The target is the transcriptional regulatory protein DegU from an unclassified Amycolatopsis.

Target sequence: MPVRVVVLAADPFVLAGVSAELSEKPGIRLVEHGAEVAVVLPDGPGDLLAGIDPGTRVVLVSDDPRWGADGMVLLPRRKLTTASLLRAISDAEHGLVTPRAPRSRTPDGLSRREIAVLRLLAEGRATAEIAAELAYAERTVKNIVSGVLARLDLRNRTHAVAYAVRAGLI

Starting minibinder: MKKIKVKELLERLKEPPPGFSKEEKELYKEIMELVKKFKKLPIKAMGKILFPLFIGEPPSKKDLEELIKYLKEKKKQ

Here is the predicted structure of the unmutated complex.
């Protein structure tokens, strides 16, 4: 059965090119919803990753490793070919993610996404405003906050902001 | 069908990557001239040449010829 793939790109020319290339591959079905694999090609500010359903496997096409997260297949843009893209999609389908160096478990190990959300919370922004500014779903913002609270054993949003300020992260 | 202004398309096409054969270069040049005759084009029609350009490679001769055929047919309308 073909793997269901969505292509997410900020640049419409990139979207058109990648979509055209994949549309002719017999093992791939391009879909708008229900994708098993998301091919993400970022091109500037904004977080295309925020709109991806939790169960979807991710191929991140980028030369900037700071965009990647655990559980993704990272495909450097400079190594992008038809063959490497198809292999990355297959790897993602089978859960063969790109290995990453272990991260420190220090209290100031918040991700870029987490820090961005905490900064806007510190400015007094509501969840809907944060979601709109960062181009996330509201559920994604709530999940990020909940994850920070659970990971750092913090009681509430105010505690998370205070923690980030004391740690010098915001 | 999403359409784009030809001016934006030409900006993306004006600096092709190296590695074109003489024949491919002439086909690409013809595409540039044909595209100029439109105000807007569907971006999807350009996809087969956009991916090779995105990865820094020349489009195939076949894809260039197919695009030329498409553009000539569209202009006849």

Every structure here is predicted, and every effect on binding is computed from those models rather than measured.

## Trial 1: R12L

The binder's Arg12 forms a salt bridge with the target's Asp11 and rests against its Phe13, so what does the swap R12L do?

The modelled interface deteriorates sharply, and the starting design remains the incumbent. Leucine still meets Phe13 but has no charge to offer Asp11, which suggests that the salt bridge matters.

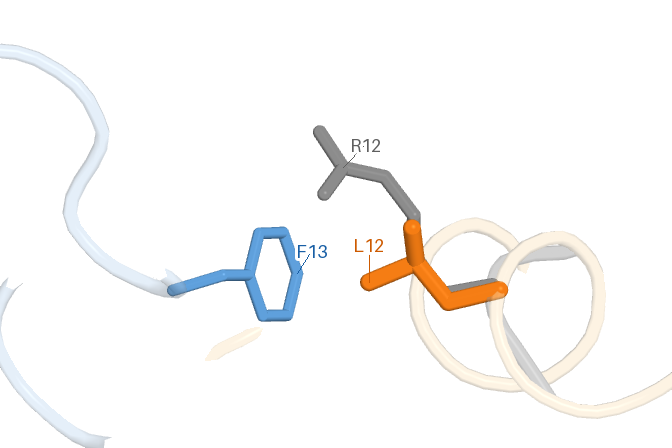
R12L beside target Phe13, with the old binder laid onto the new pose (old side chain gray, new one orange, target residues blue). Dashes in these pictures mark polar contacts in a single prediction; a bond that most other predictions lack is treated as absent in the text.

## Trial 2: R12Q and F51L

Binder Phe51, in helix 3, lies against the target's Gly17, Val18, Glu21 and Thr82. What if F51L accompanies R12Q at the salt bridge?

The pair ranks far worse, and the binder cannot be placed reliably. Losing either the charge or the broad aromatic ring could be responsible.

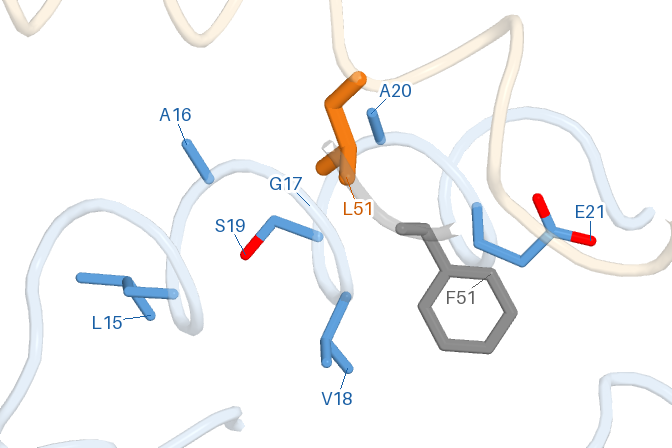
F51L laid onto the earlier pose, with target residues Leu15 through Glu21.

## Trial 3: G56L

Gly56 sits in a binder loop without steady target contact. What comes of giving it a side chain with G56L?

The swap is expected to reduce affinity. Leu56 only grazes target Leu80 and Thr81, and the pose shifts. The binder gains contacts with target Arg112 and Ala116, but its Leu9 and Ile43 leave target Phe13, apparently a poor exchange.

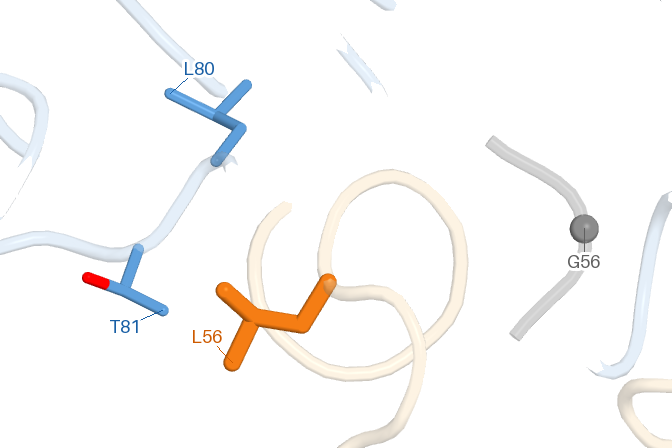
G56L near target Leu80 and Thr81, with the old binder laid onto the new pose.

## Trial 4: L50I

Leu50, in binder helix 3, presses on target Phe13. How does its isomer fare in L50I?

It ranks worse. Ile50 keeps Phe13 and adds target Gly17, but binder Ile43 loses target Pro12 and Phe13. Branching closer to the backbone may alter how the helix settles.

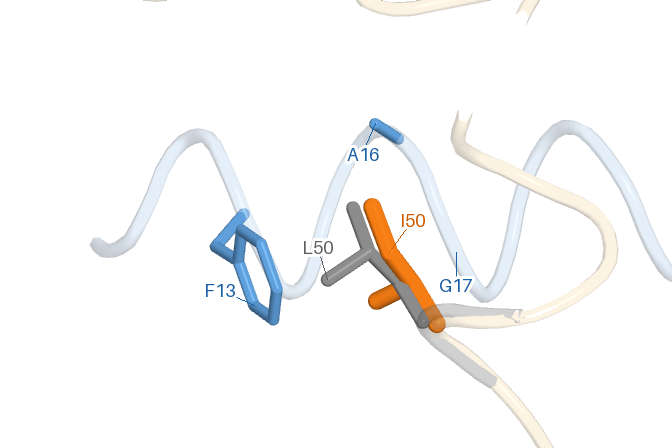
L50I with target Phe13, Ala16 and Gly17.

## Trial 5: L9S and L50V

Binder Leu9, in helix 1, shares target Phe13 with Leu50. What happens when L9S and L50V shrink both?

Predicted affinity falls steeply. Ser9 hardly reaches Phe13, Val50 touches Phe13 and Gly17, and binder Ile43 slides to target Ala20. The hydrophobic cover over Phe13 probably thins, though neither swap can be blamed alone.

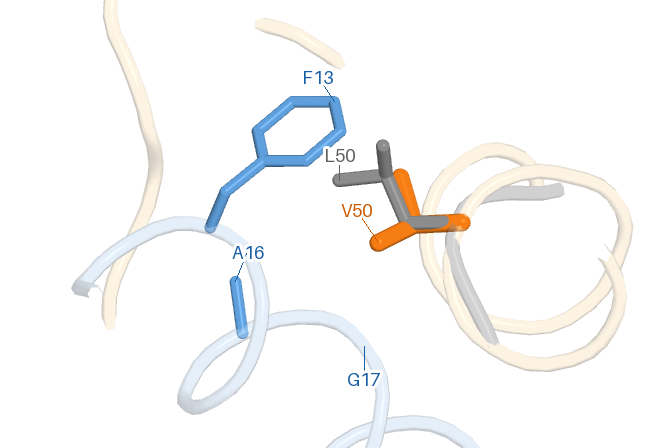
L50V with target Phe13, Ala16 and Gly17.

## Trial 6: K44E and I55T

In binder helix 3, Lys44 has no steady partner, while Ile55 leans on target Leu80. Where do K44E and I55T take the design?

It ranks far worse, with no dependable pose. Threonine may suit Leu80 poorly, or the reversed charge may be unwelcome near the target's glutamates; this trial cannot separate the two.

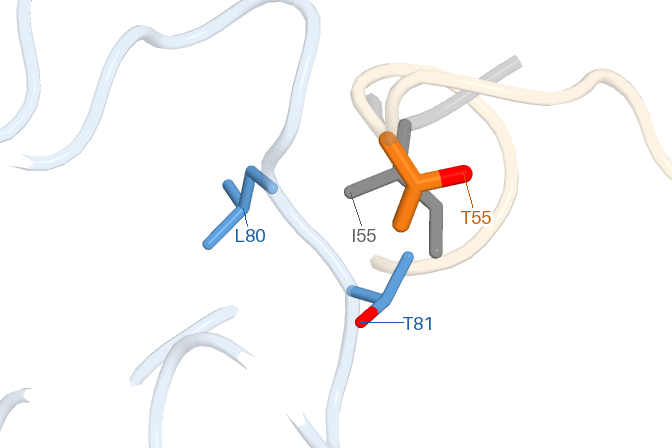
I55T with target Leu80 and Thr81.

## Trial 7: K2Q

Lys2, in a binder loop, just brushes target Pro12. Does removing its charge with K2Q matter?

The ranking is essentially unchanged, and the incumbent stays. Gln2 brushes Pro12 just as lightly, so this peripheral charge seems to contribute little.

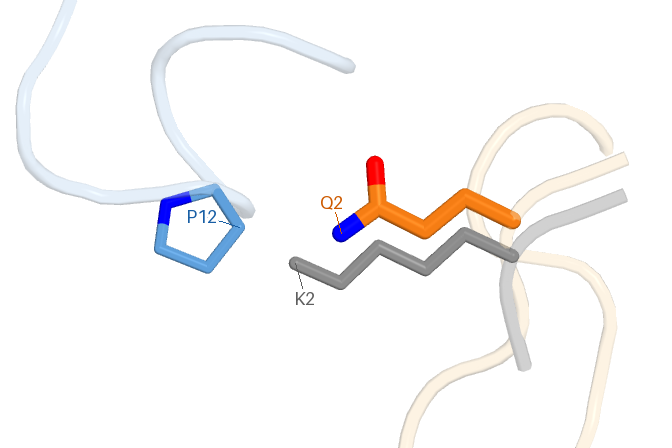
K2Q beside target Pro12.

## Trial 8: L9F

Binder Leu9 offers target Phe13 an aliphatic surface. What if L9F offers a ring?

The modelled interface deteriorates. Phe9 still meets Phe13, but binder Ile43 loses both that residue and target Pro12. The larger side chain plausibly crowds a cluster that already fits closely.

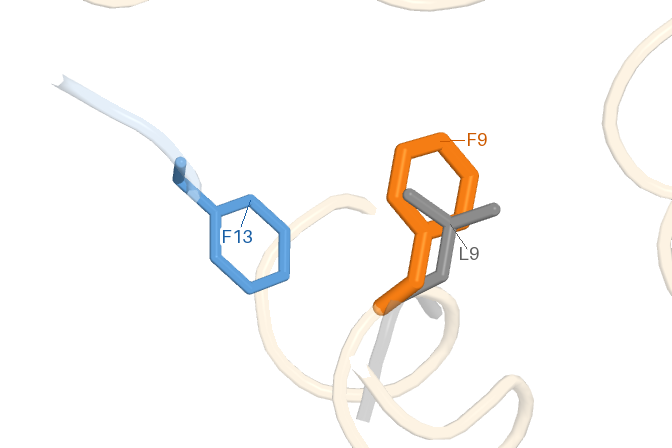
L9F beside target Phe13.

## Trial 9: I55S

Return to binder Ile55, against target Leu80. What does I55S do by itself?

This swap is expected to reduce affinity. Ser55 still touches Leu80, but the binder shifts, its Ile43 moving from target Pro12, Phe13 and Ala16 to Ala20. A small polar side chain probably anchors this end of the helix less well.

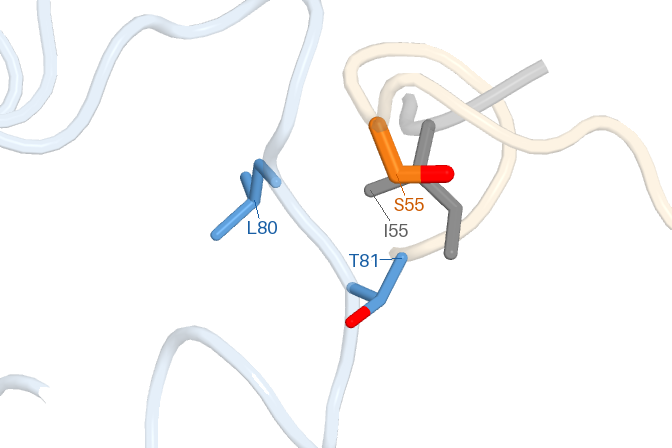
I55S with target Leu80 and Thr81.

## Trial 10: G47Y and F54E

In binder helix 3, Gly47 skims target Ala16, Gly17 and Ala20. Phe54 nestles among target Val14, Leu41, Arg77 and Leu80, with a backbone hydrogen bond to Arg77. What follows from G47Y with F54E?

The design ranks far worse, and its placement is uncertain. Tyrosine may not fit where the helices approach, and glutamate would bring charge into a largely hydrophobic pocket. Either could suffice.

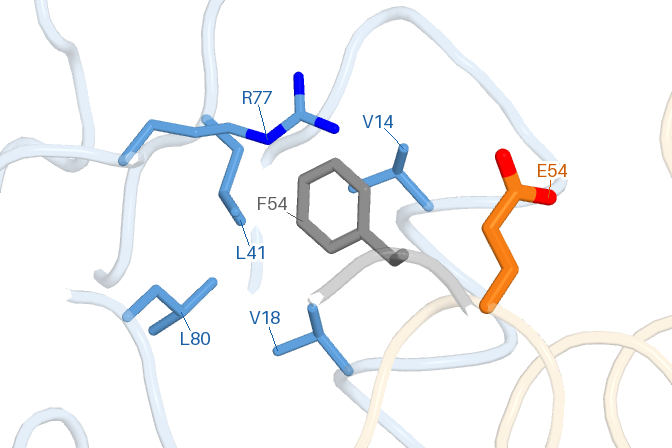
F54E laid onto the earlier pose, with target Val14, Val18, Leu41, Arg77 and Leu80.

## Trial 11: K2V and R12F

Binder Lys2 grazes target Pro12, and Arg12 engages target Asp11 and Phe13. How do two hydrophobic replacements, K2V and R12F, compare?

The modelled interface deteriorates greatly. Val2 has no steady contact, Phe12 keeps only Phe13, and binder Phe54 loses its hydrogen bond to target Arg77. Every variant lacking Arg12 has fared badly, making the missing salt bridge the likeliest cause.

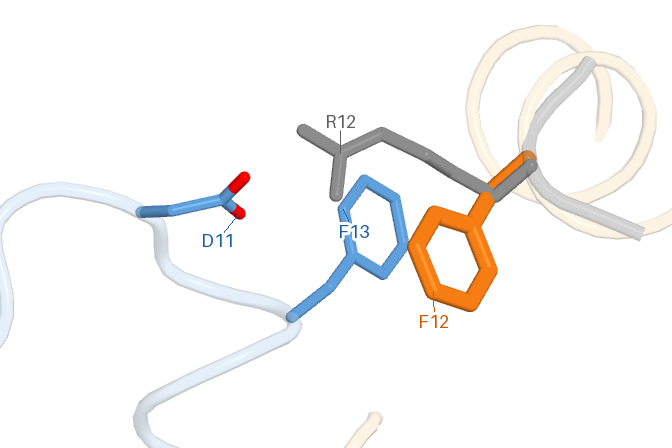
R12F with target Asp11 and Phe13.

## Trial 12: I4V

Ile4, on the binder's strand, also touches target Phe13. What is the effect of trimming one carbon with I4V?

The design ranks better and becomes the incumbent, so Val4 is carried forward. Valine touches Phe13 as isoleucine did, and the contacts do not explain the gain.

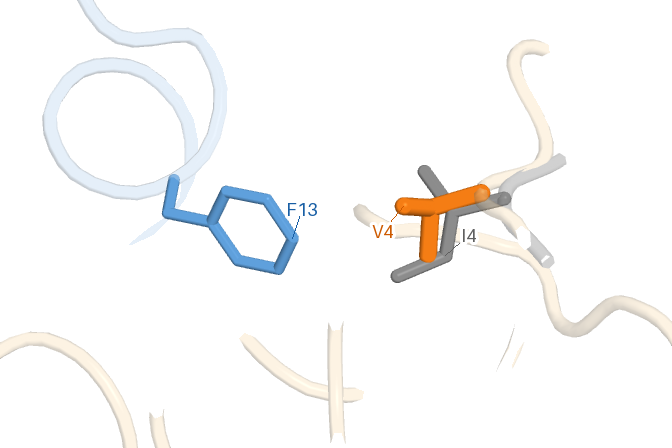
I4V beside target Phe13.

## Trial 13: E24Q

The binder's own Glu24, in helix 2, makes no steady target contact. What should we expect from E24Q?

The swap is predicted to reduce affinity greatly. Gln24 finds no partner either, yet the pose shifts and binder Ile43 leaves target Pro12, Phe13 and Ala16. The cause is presumably indirect, perhaps altered charge pairing within the binder.

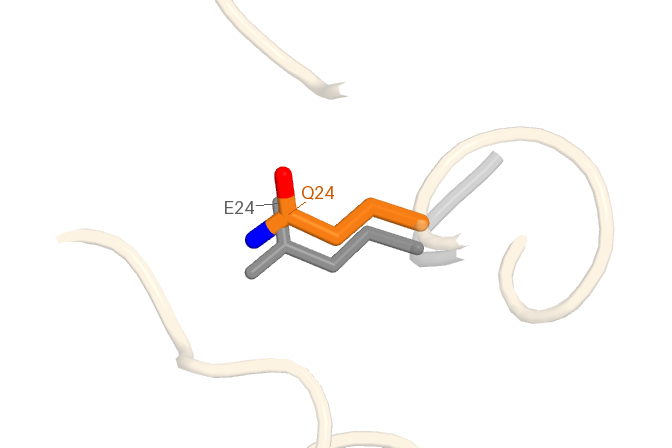
E24Q with the old binder laid onto the new pose and no target residue close enough to draw.

## Trial 14: M32I

Met32, also in binder helix 2, likewise lacks a steady target partner. How does M32I turn out?

It ranks far worse than the incumbent. Ile32 stays off the interface, but the binder moves: Ile43 loses target Pro12 and Phe13, and Phe54 loses target Leu41. A branched side chain may disturb the binder's internal packing.

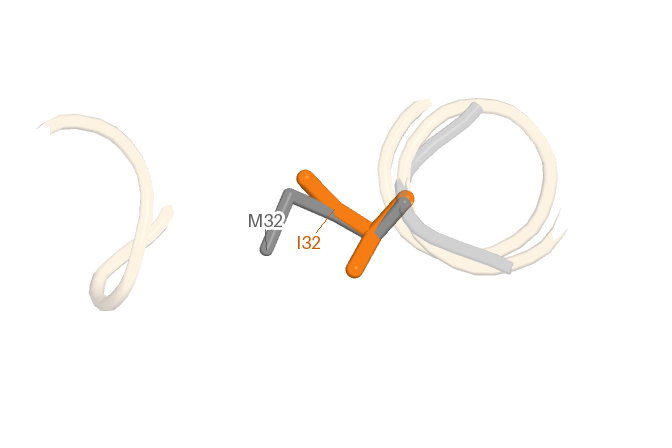
M32I with the old binder laid onto the new pose and no target residue in drawing range.

## Trial 15: G47V and K48Y

Binder Gly47 lies close to target Ala16, Gly17 and Ala20, and its neighbour Lys48 forms a salt bridge with the target's Glu24. What do G47V and K48Y do together?

Expected affinity drops sharply, and no trustworthy pose emerges. Tyrosine cannot keep the salt bridge, and valine may wedge the helices apart, but their effects are not separated here.

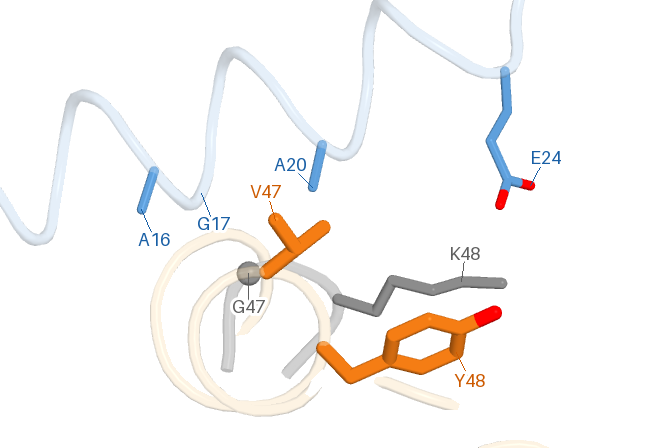
G47V and K48Y laid onto the earlier pose, with target Ala16, Gly17, Ala20 and Glu24.

## Trial 16: I43E

Ile43, in binder helix 3, covers target Pro12, Phe13 and Ala16. What happens when I43E puts a charge there?

The modelled interface deteriorates severely. Glu43 ends up against target Ala20 in a shifted pose, and binder Lys48 loses its salt bridge. The nonpolar patch probably cannot compensate a carboxylate for the water it would shed.

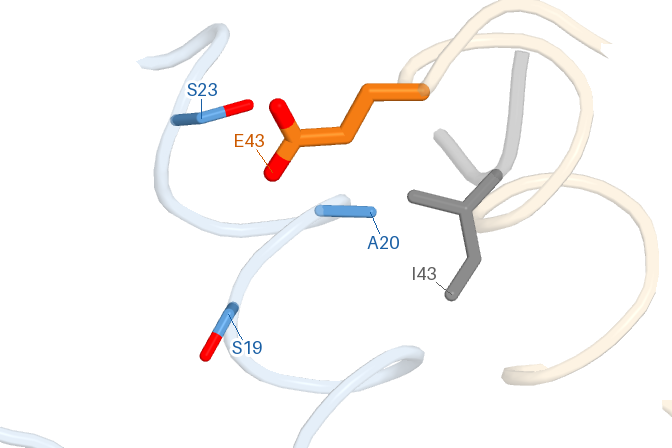
I43E near target Ser19, Ala20 and Ser23, with the old binder laid onto the new pose.

## Trial 17: F20M and F54Y

Binder Phe20 lies in a loop with no steady target contact, while Phe54 occupies the target pocket of Val14, Leu41, Arg77 and Leu80. What do F20M and F54Y bring?

The pair is expected to enhance affinity, and both swaps join Val4 in the incumbent. Met20 remains without a steady partner. Tyr54 keeps the pocket contacts and backbone hydrogen bond, and adds another hydrogen bond to Arg77. That is a plausible source of the gain, although neither swap is tested alone.

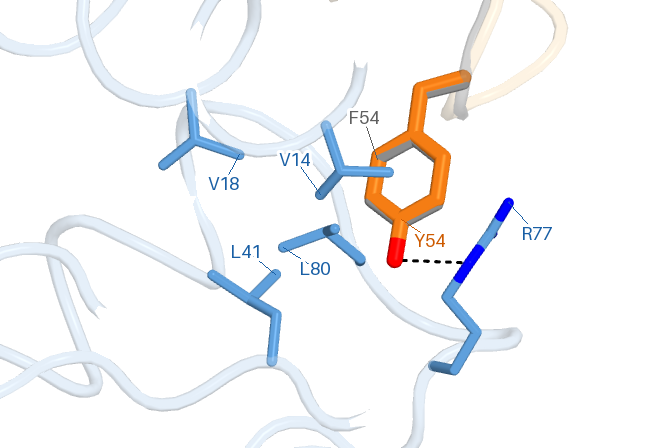
F54Y with target Val14, Val18, Leu41, Arg77 and Leu80.

## Trial 18: V4Y and Y54Q

Binder Val4 touches target Phe13, and Tyr54 fills the pocket beside target Arg77. What if V4Y adds a ring while Y54Q removes one?

The result ranks far worse, and the incumbent stands. Tyr4 reaches target Pro12 and Phe13. Gln54 touches Val14 and hydrogen bonds to the Phe13 backbone, but gives up Leu41, Arg77 and Leu80. Vacating the pocket seems the likelier cost, though bulk at position 4 may contribute.

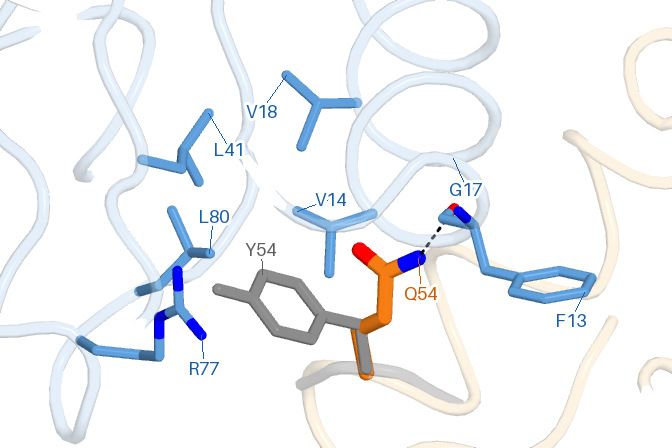
Y54Q with target residues including Phe13, Val14, Leu41, Arg77 and Leu80.

## What the predictions favor

The best design comes from trial 17 and carries I4V, F20M and F54Y. It ranks better than the start, and its interface is predicted with confidence.

Final sequence: MKKVKVKELLERLKEPPPGMSKEEKELYKEIMELVKKFKKLPIKAMGKILFPLYIGEPPSKKDLEELIKYLKEKKKQ

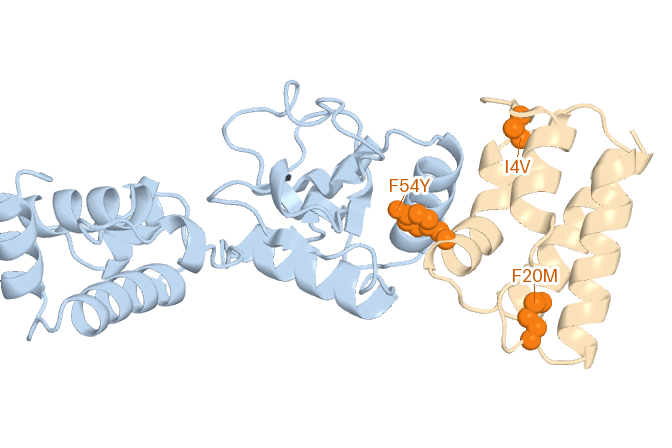
The final complex, with the target pale blue, the binder pale orange and side chains that differ from the start as orange spheres.

The predictions favor a close aliphatic cover around target Phe13, supplied by binder Val4, Leu9, Ile43 and Leu50. Many poorer variants dislodge Ile43 from this patch. Positive side chains flank it, with binder Arg12 pairing with target Asp11 and binder Lys48 with target Glu24; the evidence for Arg12 is more direct.

Along binder helix 3, the favored design keeps tiny Gly47 where the helices approach, aromatic Phe51 over target Gly17 and Val18, and hydrophobic Ile55 against target Leu80. Position 54 appears to want a ring for the pocket, with tyrosine also bonding to target Arg77. The preferences at 47, 48, 51 and 54 rest on paired swaps and are less certain.

The models disfavor removing the charge at binder position 12, placing an acid at 43, making 55 small and polar, enlarging 9 or 56, and branching near the backbone at 50. They also favor keeping the binder's Glu24 and Met32, where even modest swaps away from the interface move the whole pose.